The target is an NHLP-related RiPP peptide from Xanthomonadales: MPTNSNLEALFDKLANDDGFRSRLEANPAAALGELGIEVPAAMKNETVNLPSKEAVQAKRAQWLAQAHDAPHAMMIFFCLK

The starting binder is an antibody Fv: VH: QVQLVQSGAEVKKPGSSVKVSCKASGGSIELVPISWVRQAPGQGLEWMGWIILFNDNTNYAQKFQGRVIITADESSNTAYMELNSLKSEDTAVYYCAKLFVPVSEDVDPDSENNKDIWGQGTMVTVSS VL: DIVLTQTPLSLPVSLGDQASISCRSSQSVDPDDILNVLHWYLQKPGQSPKLLIYKASNRYSGVPDRFSGSGSGTDFTLKISRVEAEDLGVYFCSQLNNGKRITFGAGTKLELK

In silico complex, binder last:
């Protein structure tokens, strides 16, 4: 399950790293694995629906605080589409 | 504590549309699904659909596909449900709810994001 | 879509009785599948539904020990060991389907004889 530092890295990448965003959309399990975030086996073949970089930049602190309280819920919502 | 507060009761004519709002207070709901569930008088619960405010991802029950539109305004922490082409059988109480979705055995049910929270309900009456 | 069939639809009881409510799913629920989970709710008159049991057998926070859930595959049961007046109302099972959709059973009304 994601730690606080893993979640900070994720939001930083989502806000700023086009290459990571592309890798995450192509293979969520592999891209999250770069950050030490394991994806449950039931979710490995799910796609992701990413927020815009601008939305992440604007809301990073708010979303990080909410994700810290329930980090496993974030993984579901990234993987469901 | 997160609370879901819905807009007030509505009386509508057949063929019209209704849009019910659901505002979260005491916390943010952007990262969890917000569902809409209706209940006709004396009847059971019908799940209509959900939205994740974070990315506007929606899923609709097949029965309501094409008639329901669920939207959100992230800046006001508010979800909306619009039901079109109303009929008398759409008379019901409409709830918004943050339904608990446990993803592991170690999920803390007392965590704020894991709490099962229902709005107060909005009565929509469709009559000529 | 998944169909949840509850039996009985009405369950008259006396206070202190044991009560048992069944929910049958049209699709098997794998206990290791986090995307297909079954819950139980209670709705008292004039109130919104309240979560009682999650993932078939786990009591939600604040739910008394007299409530228990069990079952696997397609057959699930909610039991109340000694019915109290505050337990009266309509019980619904619900199932999350592939992490995307939710279904409710038709409900079981627990009422006094």
């Amino acid at each position: 399950m994601p730690t606080n530092s893993n979640l900070e890295a994720l939001f930083d990448k989502l806000a700023n790293d086009d290459g990571f965003r592309s890798r995450l959309e192509a293979n969520p399990a592999a891209a999250l694995g770069e950050l030490g975030i394991e994806v449950p086996a039931a979710m490995k073949n799910e796609t992701v629906n990413l927020p815009s970089k601008e939305a992440v930049q604007a809301k990073r602190a708010q979303w990080l605080a909410q994700a810290h309280d329930a980090p496993h819920a974030m993984m579901i919502f990234f993987c469901l589409k | 504590q997160v609370q879901l507060v819905q807009s007030g009761a509505e009386v509508k004519k057949p063929g019209s549309s209704v849009k019910v709002s659901c505002k979260a207070s005491g916390g943010s709901i952007e990262l969890v699904p917000i569902s809409w569930v209706r209940q006709a008088p004396g009847q059971g619960l019908e799940w209509m659909g959900w939205i994740i405010l974070f990315n506007d991802n929606t899923n609709y029950a097949q029965k309501f596909q094409g008639r329901v539109i669920i939207t959100a305004d992230e800046s006001s922490n508010t979800a909306y449900m619009e039901l079109n082409s109303l009929k008398s059988e759409d008379t019901a109480v409409y709830y918004c709810a943050k339904l608990f979705v446990p993803v592991s055995e170690d999920v803390d049910p007392d965590s704020e994001n894991n709490k099962d929270i229902w709005g107060q309900g909005t009565m929509v009456t469709v009559s000529s | 879509d998944i169909v949840l069939t509850q039996t009985p639809l009405s369950l008259p009881v006396s206070l202190g009785d044991q009560a048992s409510i069944s929910c049958r799913s049209s699709q098997s629920v794998d206990p290791d599948d986090i995307l297909n989970v079954l819950h139980w709710y209670l709705q008292k008159p004039g109130q919104s539904p309240k979560l009682l049991i999650y993932k078939a057998s786990n009591r939600y926070s604040g739910v008394p020990d007299r409530f228990s859930g069990s079952g696997s595959g397609t057959d699930f049961t909610l039991k109340i060991s000694r019915v109290e007046a505050e337990d009266l109302g309509v019980y619904f099972c619900s199932q999350l389907n592939n992490g995307k959709r939710i279904t409710f059973g038709a409900g079981t009304k627990l009422e006094l004889k």

Numbering is sequential along each chain. Binder residues are marked VH or VL, and unmarked residues are the target's. The structures are predictions, and every change in binding is computed from them rather than measured.

The site is mostly helical. CDR-H1 meets polar K59, Q62 and Q66 and reaches a hydrophobic surface that includes W63, M74, F77 and F78. CDR-H2 shares that surface, while CDR-H3 touches the loop at D69 and the helix beyond.

Problem: Does VH L31→N + VH N57→E + VH N113→S compromise binding relative to the start?

Solution: Yes, predicted binding weakens. VH L31 originally nestles against W63, Q66, A67 and M74, while VH N57 and VH N113 hydrogen-bond to the backbones of L80 and Q66, respectively. The mutant cannot be placed reliably, and no single swap can be blamed.

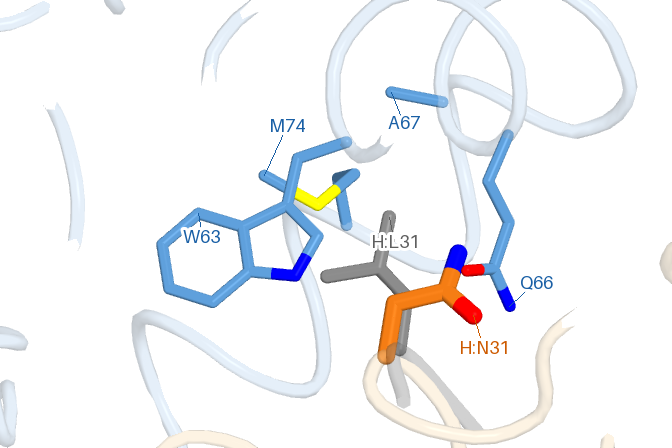
VH L31→N is overlaid on the earlier pose, with the old side chain gray, the new one orange, and target W63, Q66, A67 and M74 blue. Dashes in these pictures mark polar contacts in a single prediction; the text follows the consensus of the predictions, so the two can differ.

Problem: Is VH S28→H + VH E30→I + VH V32→L tolerated without loss of affinity?

Solution: No, modelled affinity falls. VH S28 hydrogen-bonds to Q62 and Q66, VH E30 forms a salt bridge with K59, and VH V32 touches F77. The new contacts are uncertain, but isoleucine cannot keep the salt bridge, which may contribute.

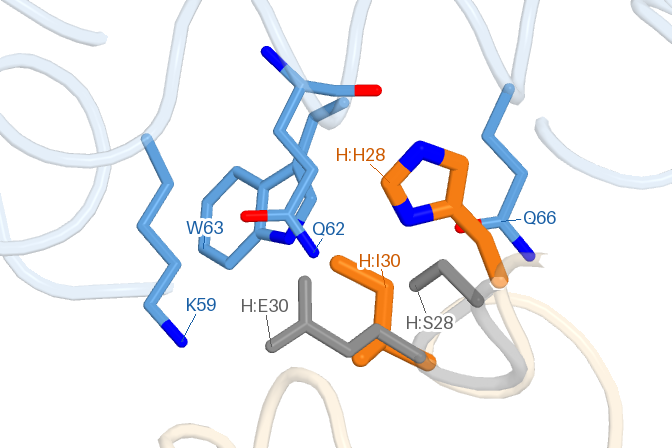
VH E30→I + VH S28→H is overlaid on the earlier pose beside K59, Q62, W63 and Q66.

Problem: Is the VH I29→V mutant worse at binding than the start?

Solution: Yes, it is predicted to be worse. VH I29 only grazes Q66, and the mutant's position is unclear, so contacts do not explain the loss.

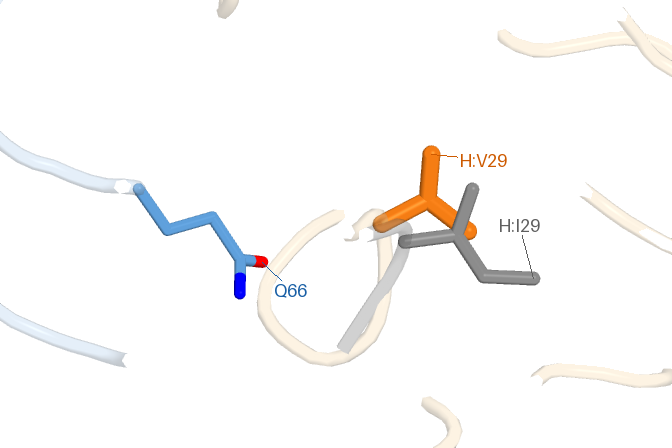
VH I29→V is shown with Q66.

Problem: Does VH S28→N + VH E30→R + VH L31→V compromise binding?

Solution: Yes, computed binding suffers. No dependable pose emerges. Arginine puts a positive charge where glutamate paired with K59, and valine offers less reach toward W63 and M74; either could matter.

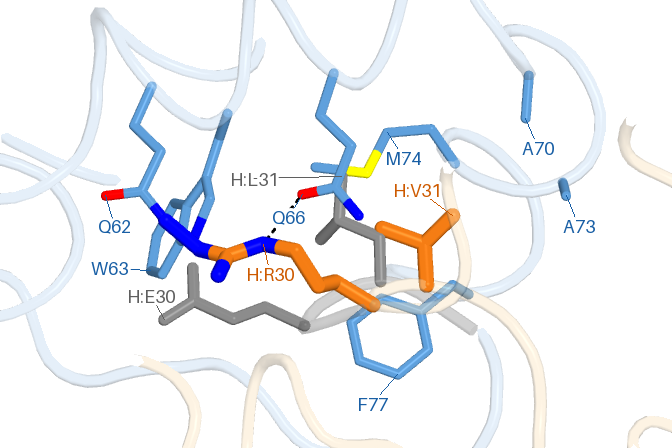
VH L31→V + VH E30→R appears with Q62, W63, Q66 and M74.

Problem: Is VH V32→L + VH F54→L + VH E112→D tolerated without loss of affinity?

Solution: No, predicted affinity drops. VH V32 touches F77, VH F54 rests against P51, W63 and F78, and VH E112 brushes D69. Losing a ring among aromatic neighbours is a plausible cost, though the mutant's arrangement is unresolved.

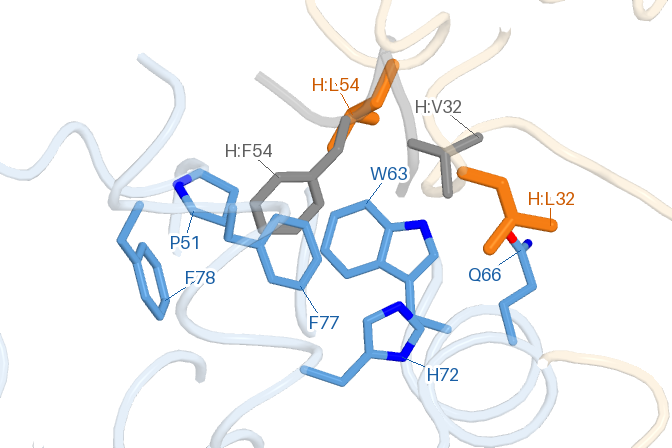
VH F54→L + VH V32→L appears with P51, W63, F77 and F78.

Problem: Is the VH L31→Q mutant worse at binding than the start?

Solution: Yes, it is modelled as worse. Its placement is uncertain, but this lone swap suggests that a polar amide suits the largely nonpolar patch of W63, A67 and M74 less well than leucine.

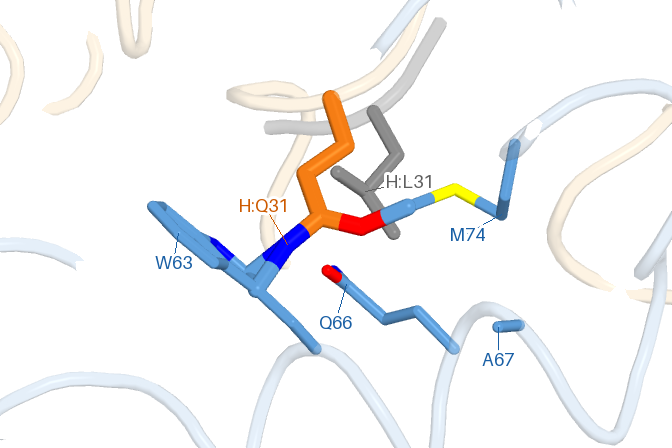
VH L31→Q is shown with W63, Q66, A67 and M74.

Problem: Does VH E30→D + VH I52→F + VH S111→V compromise binding?

Solution: No, it is a predicted improvement and replaces the start as the best design so far. The pose shifts. VH D30 keeps the K59 salt bridge, VH F52 meets M75, F78 and C79 where isoleucine met F77, and VH V111 loses serine's hydrogen bond to the D69 backbone. VH F54 also gains M75 and C79. Broader hydrophobic packing may explain the gain, although no swap is tested alone.

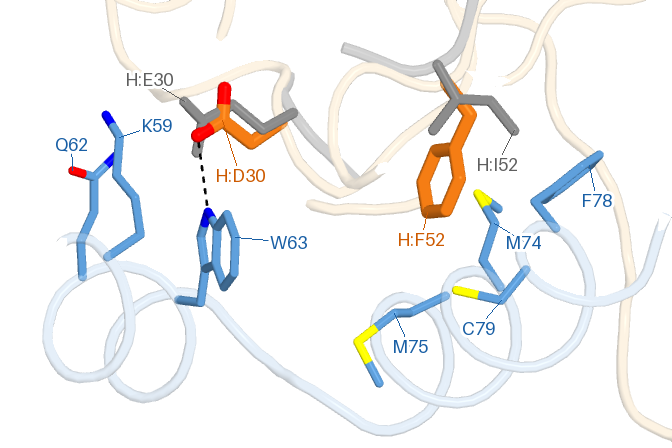
VH E30→D + VH I52→F appears with K59, W63, M75, F78 and C79.

Problem: Is VH F52→Y + VH N55→Y tolerated without loss of affinity?

Solution: No, computed affinity falls sharply, and no trustworthy pose results. One swap adds a hydroxyl to the ring facing M75, F78 and C79. The other replaces an asparagine bonded to the N49 backbone with a bulky ring. Buried polarity or crowding could be responsible.

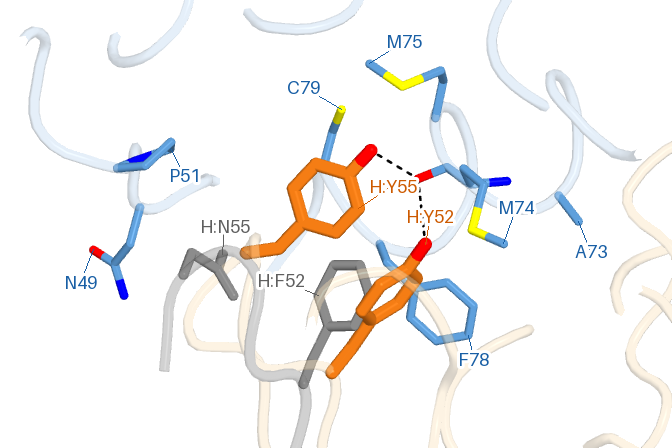
VH F52→Y + VH N55→Y appears with N49, P51, M75, F78 and C79.

Problem: Is the VH F52→D + VH N57→S mutant worse at binding than the best design so far?

Solution: Yes, its predicted binding is worse. Its contacts are unknown, but aspartate probably suits the hydrophobic surface poorly, and serine may be too short to keep VH N57's hydrogen bond to the F78 backbone.

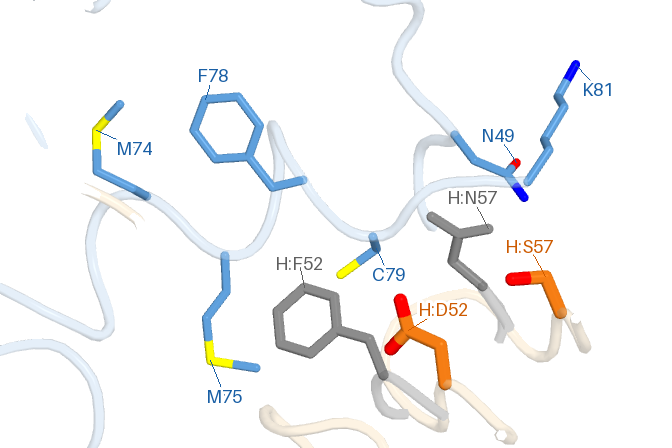
VH F52→D + VH N57→S is shown with N49, M75, F78 and C79.

Problem: Does VH D30→P + VH F52→Y compromise binding?

Solution: Yes, modelled binding is severely compromised, with no reliable placement. Proline cannot reproduce aspartate's salt bridge to K59 or its side-chain hydrogen bond to W63. Both mutants carrying VH Y52 fare very badly, casting suspicion on the hydroxyl without isolating it.

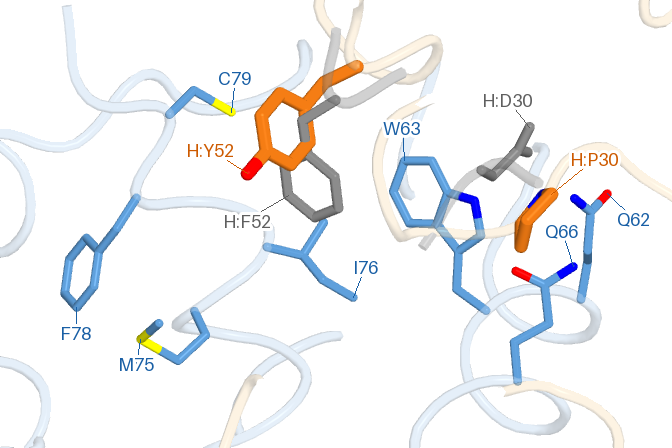
VH D30→P + VH F52→Y appears with W63, Q66, M75 and F78.

Problem: Is VH S104→D tolerated without loss of affinity?

Solution: Yes, and predicted affinity even improves, so the swap is kept. Neither side chain holds a steady target contact in this comparison. VH V111 now touches D69, but the contacts offer no direct explanation.

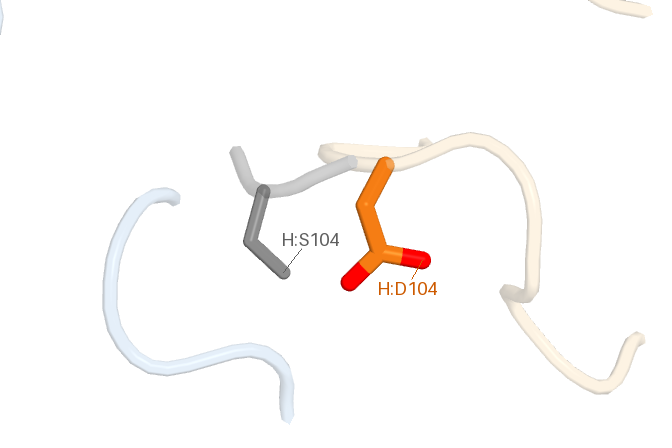
VH S104→D is shown with the old binder overlaid on the new pose and no target residue close enough to draw.

Problem: Is the VH D30→E + VH N57→K mutant worse at binding than the best design so far?

Solution: Yes, it is computed to be worse. Glutamate keeps aspartate's contacts with K59, Q62 and W63. Lysine trades hydrogen bonds to the F78 and L80 backbones for one to the K81 backbone, and lies against N49 and K81. VH S28 also loses its bond to Q62 and its backbone bond to Q66, so the cost could arise in either loop.

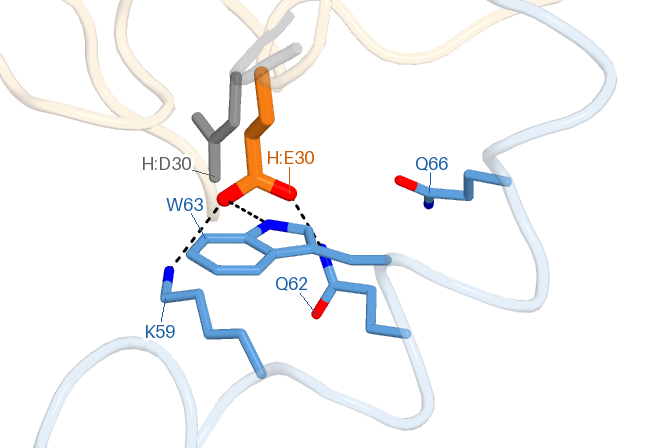
VH D30→E is shown with K59, Q62, W63 and Q66.

Problem: Does VH D56→L + VL V37→S compromise binding?

Solution: No, it is a large predicted improvement, and both swaps carry forward. Neither position steadily touches the target before or after. Elsewhere, VH S28 settles against Q66, and the backbones of VH D30 and VH L31 gain hydrogen bonds to it, while VH S28 loses its bond to Q62 and VH N57 its bond to F78. The benefit seems indirect, perhaps through better seating of CDR-H1.

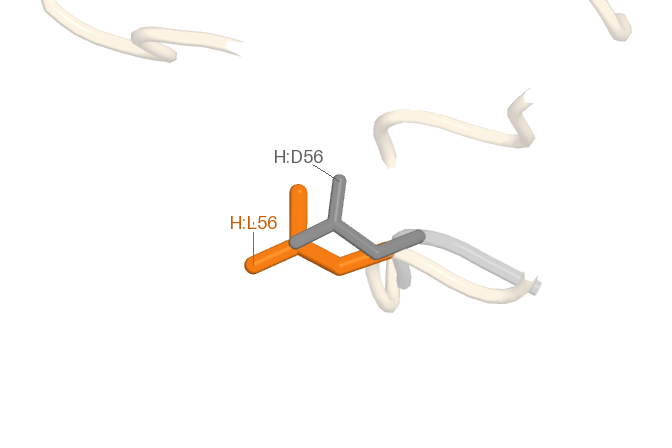
VH D56→L is shown with no target residue close enough to draw.

Problem: Is VH L31→V + VH V111→N + VL K100→M tolerated without loss of affinity?

Solution: No, modelled affinity is lost. VH N111 bonds to D69 and VL M100 leans on I76, F77 and L80, where their predecessors made only glancing contact. VH V31 keeps leucine's packing partners, but its backbone bond to Q66 disappears, as does that of VH D30. A bond from VH D104 to H72 also goes. These losses may outweigh the additions.

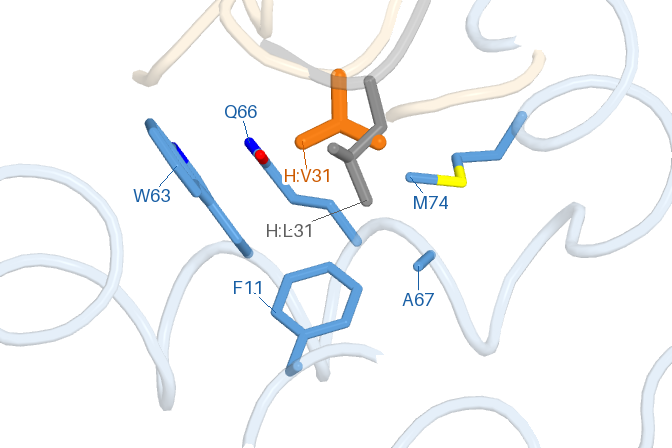
VH L31→V appears with F11, W63, Q66, A67 and M74.

Problem: Is the VH S28→N + VH D30→L + VH F52→L mutant worse at binding than the best design so far?

Solution: Yes, it is predicted to be far worse, and its pose is unsettled. It alters a Q66 partner, removes the charge facing K59, and loses the ring against M74, F77 and F78. Any of these could contribute.

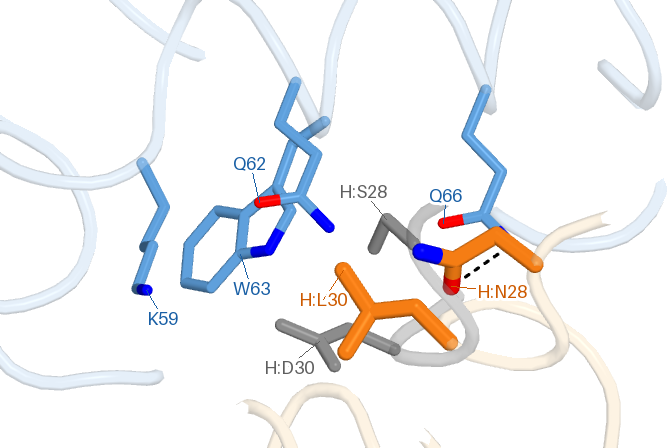
VH S28→N + VH D30→L appears with K59, Q62, W63 and Q66.

Problem: Does VH I29→L + VH D30→E + VH F52→K compromise binding?

Solution: Yes, computed binding weakens greatly. The pose shifts. VH L29 still only skims Q66, and VH E30 now does likewise, losing K59 and W63. VH K52 touches F77 and bonds to the L80 backbone but gives up M74 and F78. Since glutamate reaches K59 in other designs, lysine on the hydrophobic surface is the likelier, though unproven, cause.

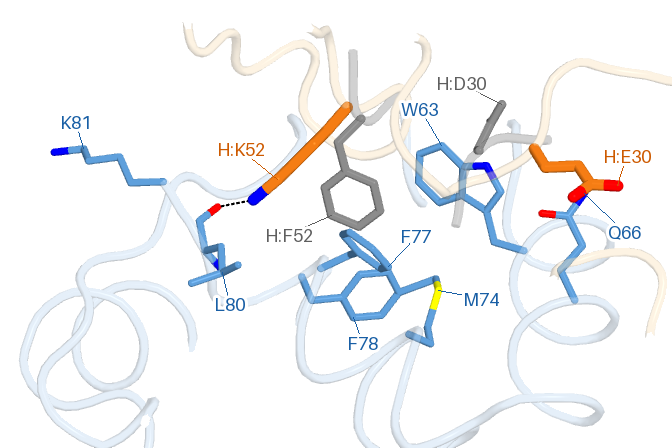
VH D30→E + VH F52→K is shown with W63, Q66, M74, F77, F78 and L80.

The best design overall, predicted to bind far better than the start, carries VH E30→D + VH I52→F + VH D56→L + VH S104→D + VH S111→V + VL V37→S: VH: QVQLVQSGAEVKKPGSSVKVSCKASGGSIDLVPISWVRQAPGQGLEWMGWIFLFNLNTNYAQKFQGRVIITADESSNTAYMELNSLKSEDTAVYYCAKLFVPVDEDVDPDVENNKDIWGQGTMVTVSS VL: DIVLTQTPLSLPVSLGDQASISCRSSQSVDPDDILNSLHWYLQKPGQSPKLLIYKASNRYSGVPDRFSGSGSGTDFTLKISRVEAEDLGVYFCSQLNNGKRITFGAGTKLELK

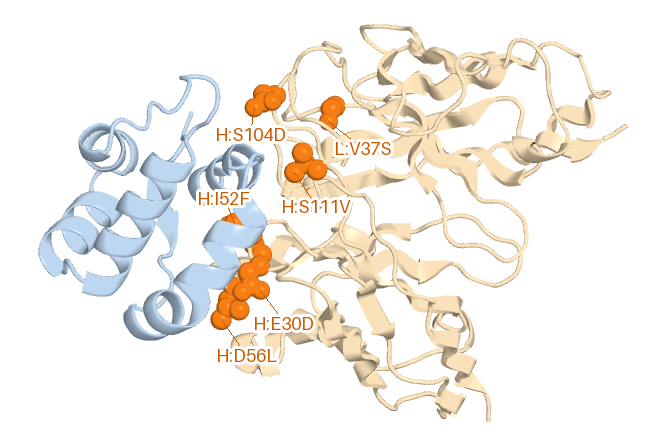
The final complex shows the target in pale blue and the binder in pale orange, with side chains that differ from the start as orange spheres.

The predictions favor an aromatic centre with polar anchors around it. VH F52 and VH F54 together cover M74, F77, F78 and W63, with VH W50 also against F77. In CDR-H1 they favor an acid at VH 30 facing K59, leucine at VH 31 against W63 and M74, and VH S28 and the loop backbone hydrogen-bonding to Q66. At the edges, VH N55 and VH N57 bond to N49, VH D104 to H72, and VH N113 to Q66. VH I29 and the pair VH L56 and VL S37 are favored despite little or no direct contact.

The predictions disfavor polar amides at VH 31 and shortening VH I29 to valine. On the less certain evidence of combined swaps, they also disfavor removing the acid at VH 30, replacing either central phenylalanine (even with tyrosine at VH 52), and adding peripheral contacts at the expense of the bonds to Q66.